Designing a nanobody against EthD

The target was the ethyl tert-butyl ether degradation protein EthD from Bacteroidota.

Target sequence: MLLFFFLTSLNAFSQQSHSDEGLFKIAIMYPNAEGNTFNIEYYKTKHMPYVAAMLGSNLIKYTIEEGLSNVIPGQPLPYMAIGTFYVKNVEDYQKAIGPNITEIRADFANYTNAIPVILISEVVY

Starting nanobody, numbered sequentially along the chain: QVQLVESGGGLVQAGGSLRLSCAVSGRTFSELNFGWFRQAPGKEREFVAGISWDGGSTYVADSAKGRFTISRDNAKNSVYLQMDSLKPEDTALYYCAATDPFLGGITPRASWYEYWGQGTQVTVSS

The two are predicted to dock like this:
Amino acid sequence: MLLFFFLTSLNAFSQQSHSDEGLFKIAIMYPNAEGNTFNIEYYKTKHMPYVAAMLGSNLIKYTIEEGLSNVIPGQPLPYMAIGTFYVKNVEDYQKAIGPNITEIRADFANYTNAIPVILISEVVY
Amino acid sequence: QVQLVESGGGLVQAGGSLRLSCAVSGRTFSELNFGWFRQAPGKEREFVAGISWDGGSTYVADSAKGRFTISRDNAKNSVYLQMDSLKPEDTALYYCAATDPFLGGITPRASWYEYWGQGTQVTVSS
Repeated sequence: MLLFFFLTSLNAFSQQSHSDEGLFKIAIMYPNAEGNTFNIEYYKTKHMPYVAAMLGSNLIKYTIEEGLSNVIPGQPLPYMAIGTFYVKNVEDYQKAIGPNITEIRADFANYTNAIPVILISEVVY
Repeated sequence: QVQLVESGGGLVQAGGSLRLSCAVSGRTFSELNFGWFRQAPGKEREFVAGISWDGGSTYVADSAKGRFTISRDNAKNSVYLQMDSLKPEDTALYYCAATDPFLGGITPRASWYEYWGQGTQVTVSS
């Protein structure tokens, strides 16, 4: 009984490494350019929780990343920050965000002056 | 509220040209991505061309590449589809569509566009 439990835990742990396959990512990337600023604390504690709450059960998780370096020598950091929503369905993301887009855009000024680059992708592995 | 009205359709002989217009009303024109879609009778709606909100990126479907050109004029709140070297298989109802770039980019996925016109008919005779 105990040995069987440990074996099933290892198998479940291995399978969980691919649990995101089939999800969709909305990656919101904030370019680093001269004069751009980013308030990571406001983004982390205010903006992202606020938007995430609109997504409901369609949202599986979200991540917030702070840019560290450009791996090409002598090049400036390409992005200050990246916020990513992992969702089951892109159309449901659009339906949730669309009615609120004016208010969401108005909140950008509280944490950044950057114009984000947005990539929507499917997790294939 | 965004409203889209297509015009410029009609009957044209194969090898001819047409210019479709999409008049956009509302103050959000400069914030929107636009696409042209078409639908022949009994077929699914298909992507023809798209243009980004800032005009910096355009895409044209393979079936129309080299023949069709999409453009926008922010001063006239209008999107255009210039169609040259028309073929009978281009016969369809042509729709203008729009979406907010924060909700999605230019894409062949019709369901990703929030706003739609009622369409303008293009008929290409052989």

Every structure here was computed rather than measured, as was every verdict on whether a mutation helped, hurt or left binding alone.

When L103N+W112F was introduced into the starting nanobody, our initial baseline, predicted binding was weakened. These CDR3 mutations made a leucine polar and shrank an aromatic ring. Neither the baseline nor the candidate could be placed reliably on EthD, so no contacts explained the difference.

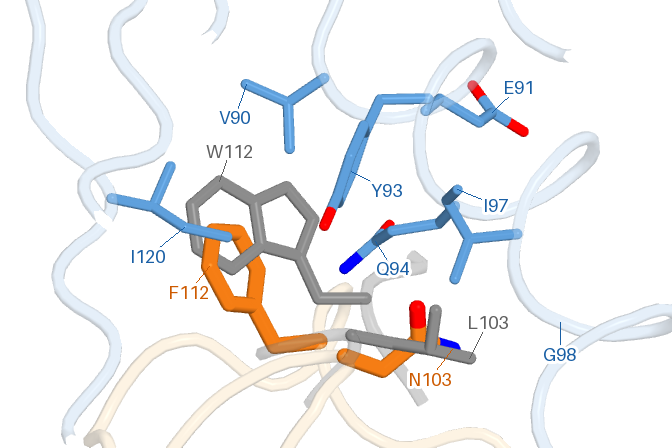
L103N+W112F is shown near target V90, E91, Q94 and I97, with old side chains gray, new ones orange and target residues blue. Each close-up shows one of several predicted models, with close polar atoms joined by dashes; the discussion ignores those that don't recur across predictions.

The E31Q+F102L+W112F substitutions reduced predicted affinity for the target. They removed a negative charge from CDR1 and trimmed two aromatic residues in CDR3. The binding geometry remained uncertain, and the loss could not be assigned to any one mutation.

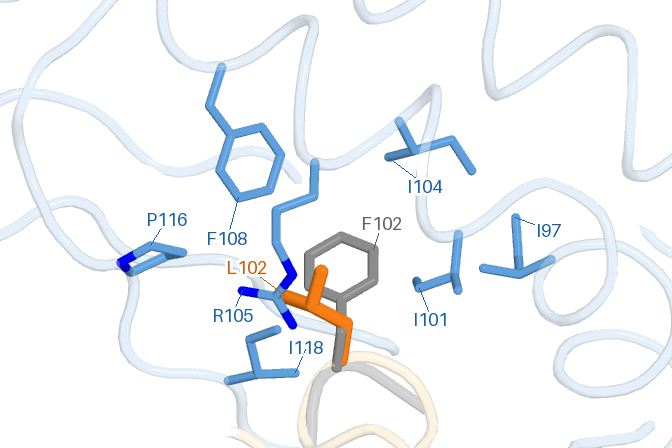
F102L is shown with target I101, R105, F108, P116 and I118.

For the binder carrying L103S+G104N, the modelled association was disfavored relative to the baseline. This candidate put polar side chains at neighboring CDR3 positions, one of them formerly a flexible glycine, but gave no dependable interface to interpret.

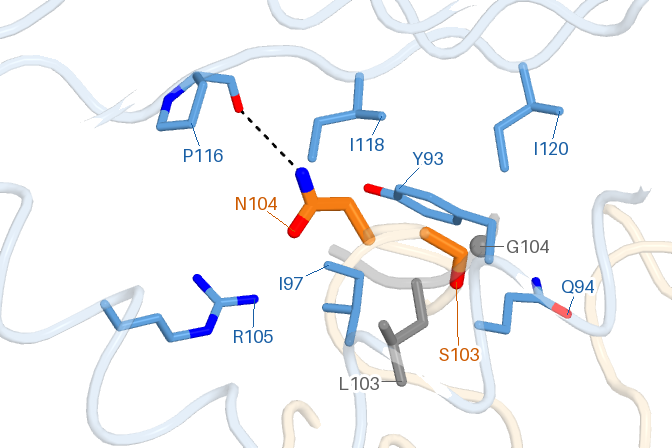
L103S+G104N is shown with target Y93, Q94, I97 and I120.

According to the prediction, the E31Q+W112F variant bound worse than the baseline. Keeping the binder's F102 was thus not enough to rescue these two mutations, and the nanobody's position on EthD was still unresolved.

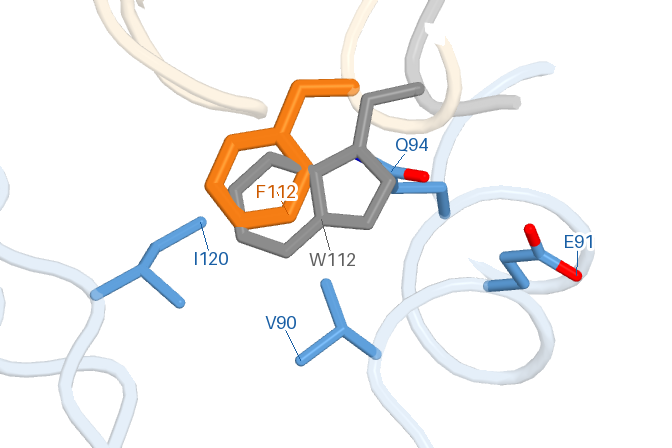
W112F is shown with target V90, E91, Q94 and I120.

When P101F+L103N+W112F was introduced, computed binding was weakened. Replacing the CDR3 proline added an aromatic ring and freed the backbone, yet this combination did not settle into a credible complex either.

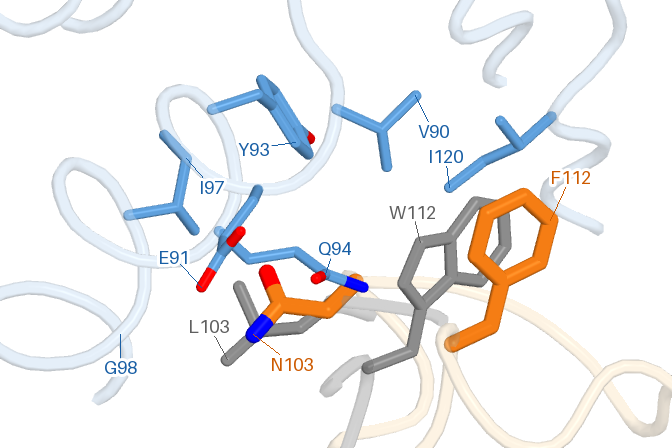
L103N+W112F is shown with target V90, E91, Q94, I97 and G98.

The W112S+E114D pair lowered predicted affinity. Toward the end of CDR3, it removed a large hydrophobic surface and shortened an acidic side chain. With no trustworthy structure, the cause stayed open.

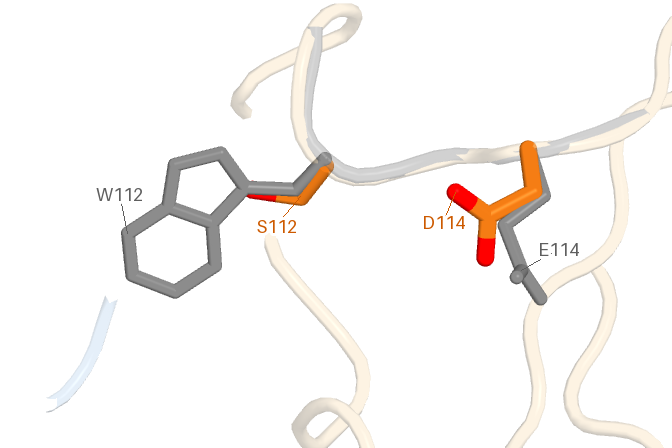
W112S+E114D is shown with the old binder laid onto the new pose and no target residue close enough to be drawn.

With F102Y+G104K, association was predicted to be less favorable than for the baseline. Adding a hydroxyl and a positive charge to CDR3 left the placement uncertain, and the starting sequence remained our baseline.

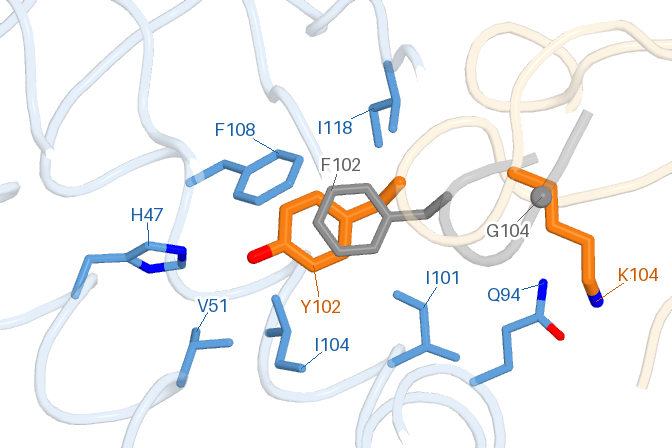
F102Y+G104K is shown with target Q94, I101, F108 and I118.

According to the prediction, the P101F+F102L+L103N variant bound far better than the baseline, and a well-defined complex appeared. The binder's F101 rested against target I115. Its L102 nestled among target I101, R105, F108, P116 and I118, a largely hydrophobic patch suited to a branched aliphatic side chain. Its N103 lay against target Q94 and I97, forming hydrogen bonds from its own backbone to Q94 and from its side chain to the Q94 backbone.

Each mutation had already appeared in a losing candidate, though always with W112F and never with both of the others. They may have worked as a unit, pairing hydrophobic packing with a directional polar anchor. All three were carried into the new baseline.

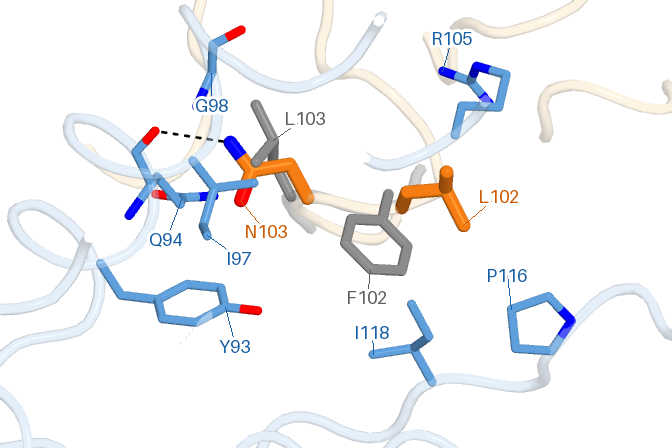
F102L+L103N is shown with target Q94, I97, R105, P116 and I118.

When T99V+W112F was introduced into this baseline, predicted binding was improved. Binder position 99 only grazed target Q94, whether threonine or valine. The binder's F112 kept the tryptophan's packing against target V90 and E91 and its backbone hydrogen bond to Q94, while giving up contact with I120. The contacts offered no clear reason for the gain. Both mutations were kept, so W112F, seen earlier only in losing candidates, now belonged to the baseline.

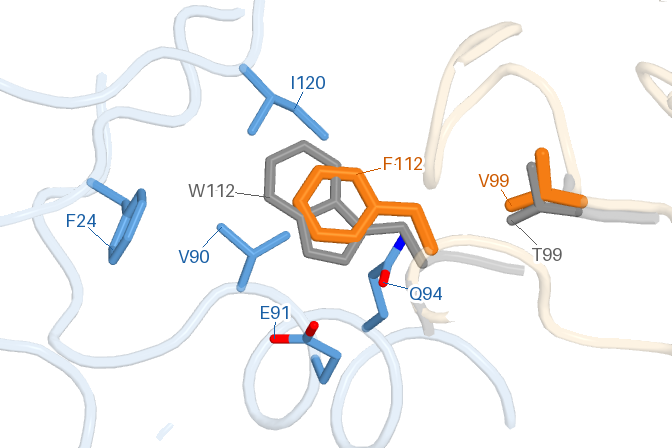
T99V+W112F is shown with target V90, E91, Q94 and I120.

The N103L+G104F+S111Y substitutions sharply reduced predicted affinity. Leucine at binder position 103 touched target I97 and G98 but lost the hydrogen bonds with Q94. The binder's F104 reached target V90 and I120, where glycine had only brushed Q94 and I120. Its Y111 still lay against target E91, but without the serine's hydrogen bond. The added hydrophobic bulk apparently could not repay the loss of these polar contacts.

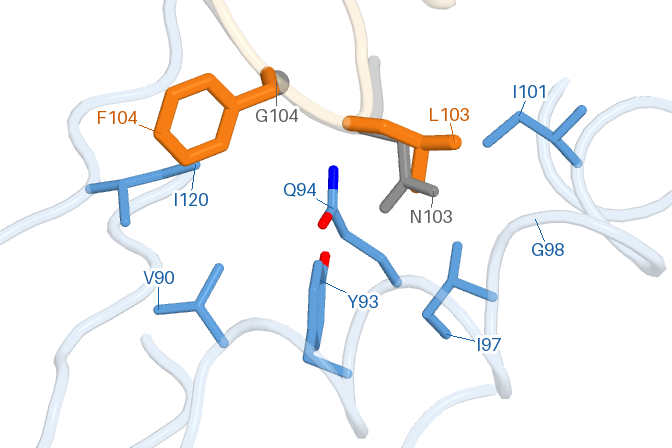
N103L+G104F is shown with target V90, Q94, I97, G98 and I120.

For the binder carrying N103L+F112W, the modelled association was disfavored relative to the baseline. The binder's L103 kept the backbone hydrogen bond to target Q94 and reached I101, but leucine has no amide with which to bond to the Q94 backbone. The binder's W112 regained target I120 and added a hydrogen bond to E91, while its D100 lost contact with target I101. The new contacts were not enough, perhaps because the asparagine's hydrogen bond mattered more.

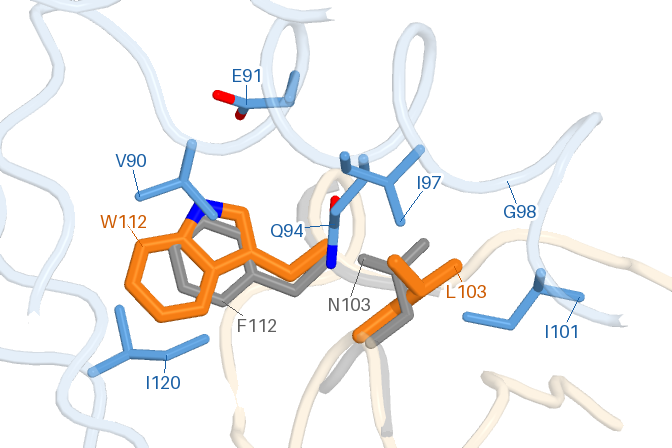
N103L+F112W is shown with target V90, E91, Q94, I97, I101 and I120.

According to the prediction, the L102T+F112Y variant bound far worse than the baseline, and it could no longer be placed reliably. Threonine is smaller and more polar than the leucine that had filled the patch around target F108 and P116. Tyrosine added a hydroxyl to the ring that had rested on target V90 and E91. Either could have disturbed the packing.

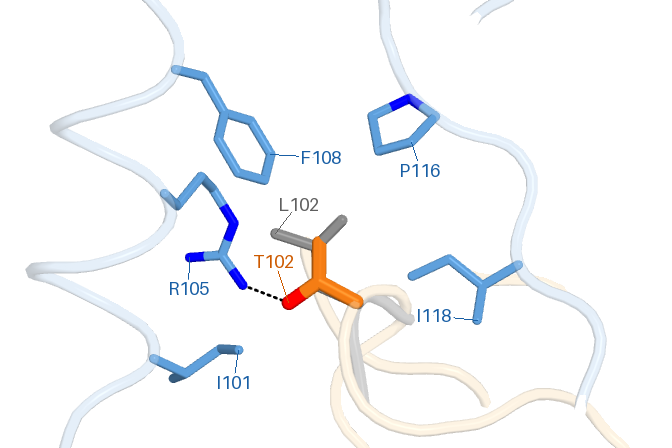
L102T is shown with target I101, R105, F108, P116 and I118.

When F101P+N103L was introduced, computed binding was greatly weakened. Proline at binder position 101 gave up target I115 and only skimmed R105 and I118. The binder's L103 again lacked the side-chain hydrogen bond to the backbone of target Q94. The effects also spread, as the binder's L102 lost target P116 and I118, and its E31 stopped packing against target R105. One plausible reading is that proline reshaped the loop and displaced its neighbors, although the two mutations were not separated.

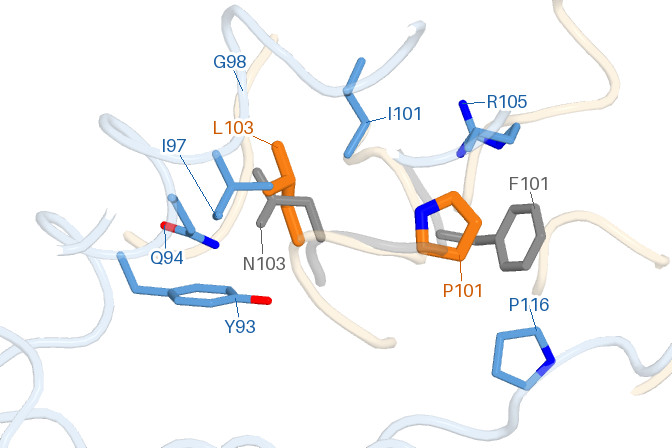
F101P+N103L is shown with target Q94, I97, I101, R105 and P116.

The F101Y+L102K pair cut predicted affinity severely and left no dependable complex. The binder's F101 had covered target I115, and its L102 had sat in a hydrophobic patch bordered by target R105. Lysine there would risk burying a charge beside another positive charge, a likely problem, although the tyrosine's hydroxyl could also have contributed.

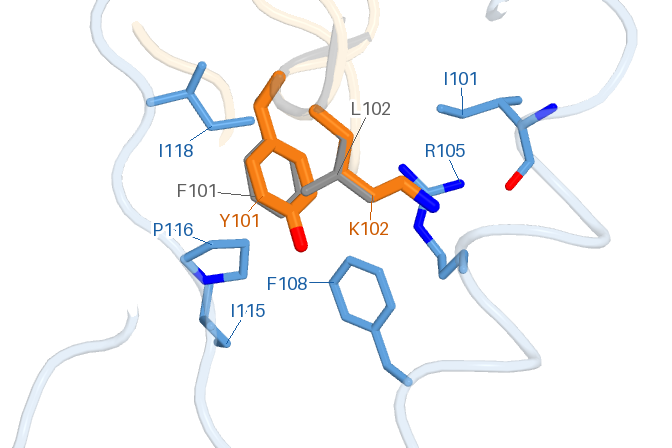
F101Y+L102K is shown laid onto the earlier design's pose, with target I101, R105, F108, I115 and P116.

With E31R+V99A, association was predicted to be much less favorable than for the baseline, and the binding geometry again became uncertain. The binder's E31, in CDR1, had formed a salt bridge with target R105, so arginine would turn attraction into repulsion. That seemed the likelier cause, since the binder's V99 hardly reached target Q94, though alanine might have changed how CDR3 was supported.

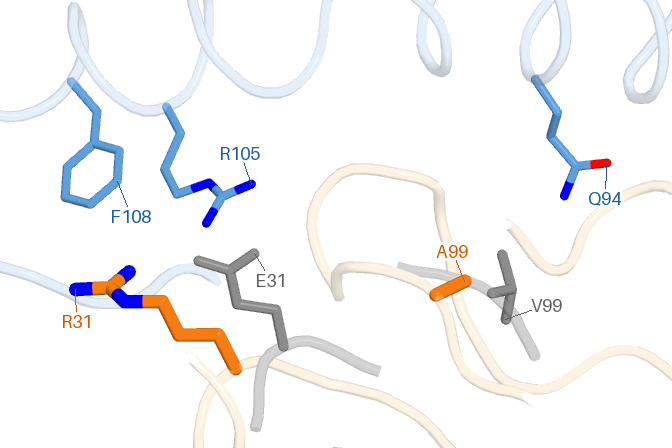
E31R+V99A is shown with target Q94, R105 and F108.

According to the prediction, the R27Y+E114S variant bound better than the baseline. In CDR1, the binder's R27 had held a positive charge close to target R105, whereas the neutral tyrosine made only a glancing contact with target I101. In CDR3, the binder's E114 had brushed target Q94 and G98, and serine made no lasting contact. The binder's L102 also lost target I118. Relief of charge repulsion, rather than new packing, was a reasonable explanation, but neither mutation was tested alone. Both entered the baseline.

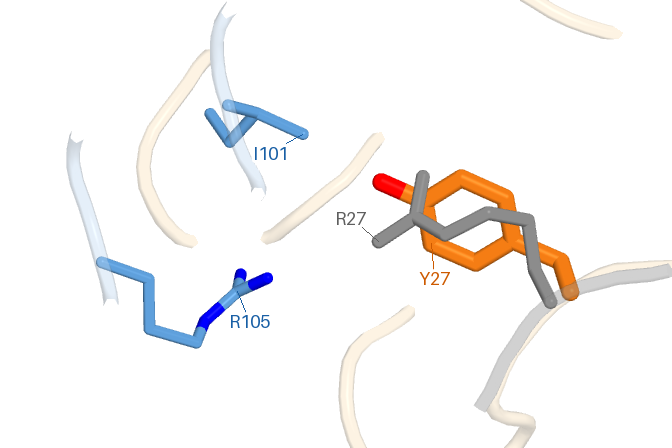
R27Y is shown with target I101 and R105.

When E31Q+N103T was introduced, predicted binding was greatly weakened. The binder's Q31 still lay against target R105 but, being neutral, could not form the salt bridge. Its T103 kept the backbone hydrogen bond to target Q94 and the contact with I97, but lost the packing on Q94 and the side-chain bond to its backbone. Both replacements were polar, which suggested that these sites needed a particular charge and reach rather than polarity alone.

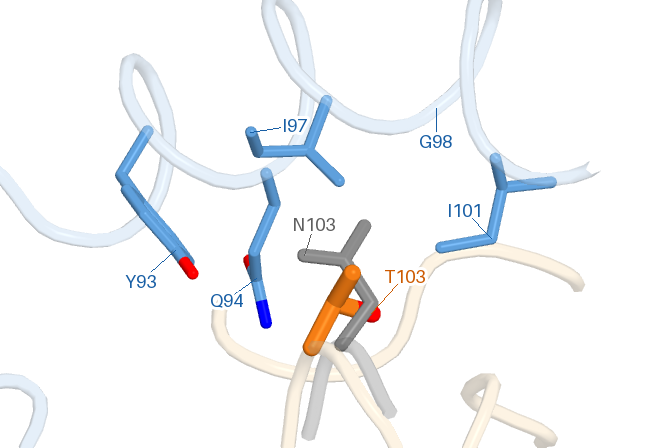
N103T is shown with target Y93, Q94, I97, G98 and I101.

The best design overall therefore carried R27Y+T99V+P101F+F102L+L103N+W112F+E114S. It had a confidently modelled interface and was predicted to bind far better than the starting nanobody.

Final sequence: QVQLVESGGGLVQAGGSLRLSCAVSGYTFSELNFGWFRQAPGKEREFVAGISWDGGSTYVADSAKGRFTISRDNAKNSVYLQMDSLKPEDTALYYCAAVDFLNGGITPRASFYSYWGQGTQVTVSS

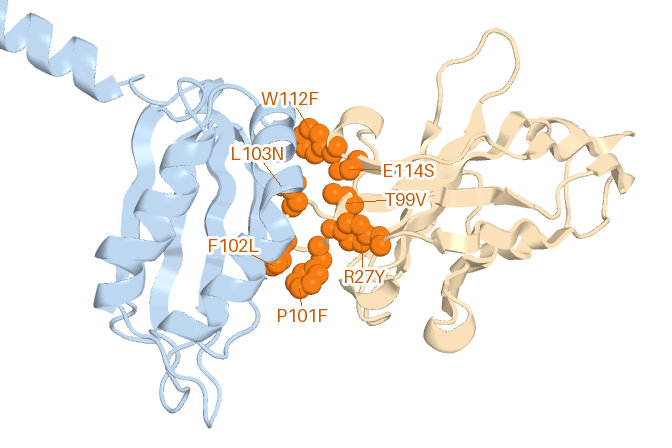
The whole final complex is shown with the target pale blue, the binder pale orange and the side chains that differ from the start as orange spheres.

What, then, did this target want from a binder? The predictions favored hydrophobic side chains in the middle of CDR3. Phenylalanine at binder position 101 joined W53 of CDR2 against target I115, and leucine at 102 packed against target R105, F108 and P116. Along the target's helical surface, they favored asparagine at 103 to hydrogen-bond with the Q94 backbone, a small hydroxyl-bearing serine at 111 for E91, and phenylalanine at 112 against V90 and E91. Around target R105, they favored negative charge, with the binder's E31 and D100 both forming salt bridges and a neutral residue replacing its R27.

The predictions argued against positive charge near target R105, losing the acid at binder position 31, proline at 101, polar or charged residues at 102, and trading the hydrogen bonds at 103 and 111 for hydrophobic bulk. Because the mutations always came in groups, these preferences were inferences, best supported at position 103, where every candidate that replaced the asparagine was predicted to bind less well.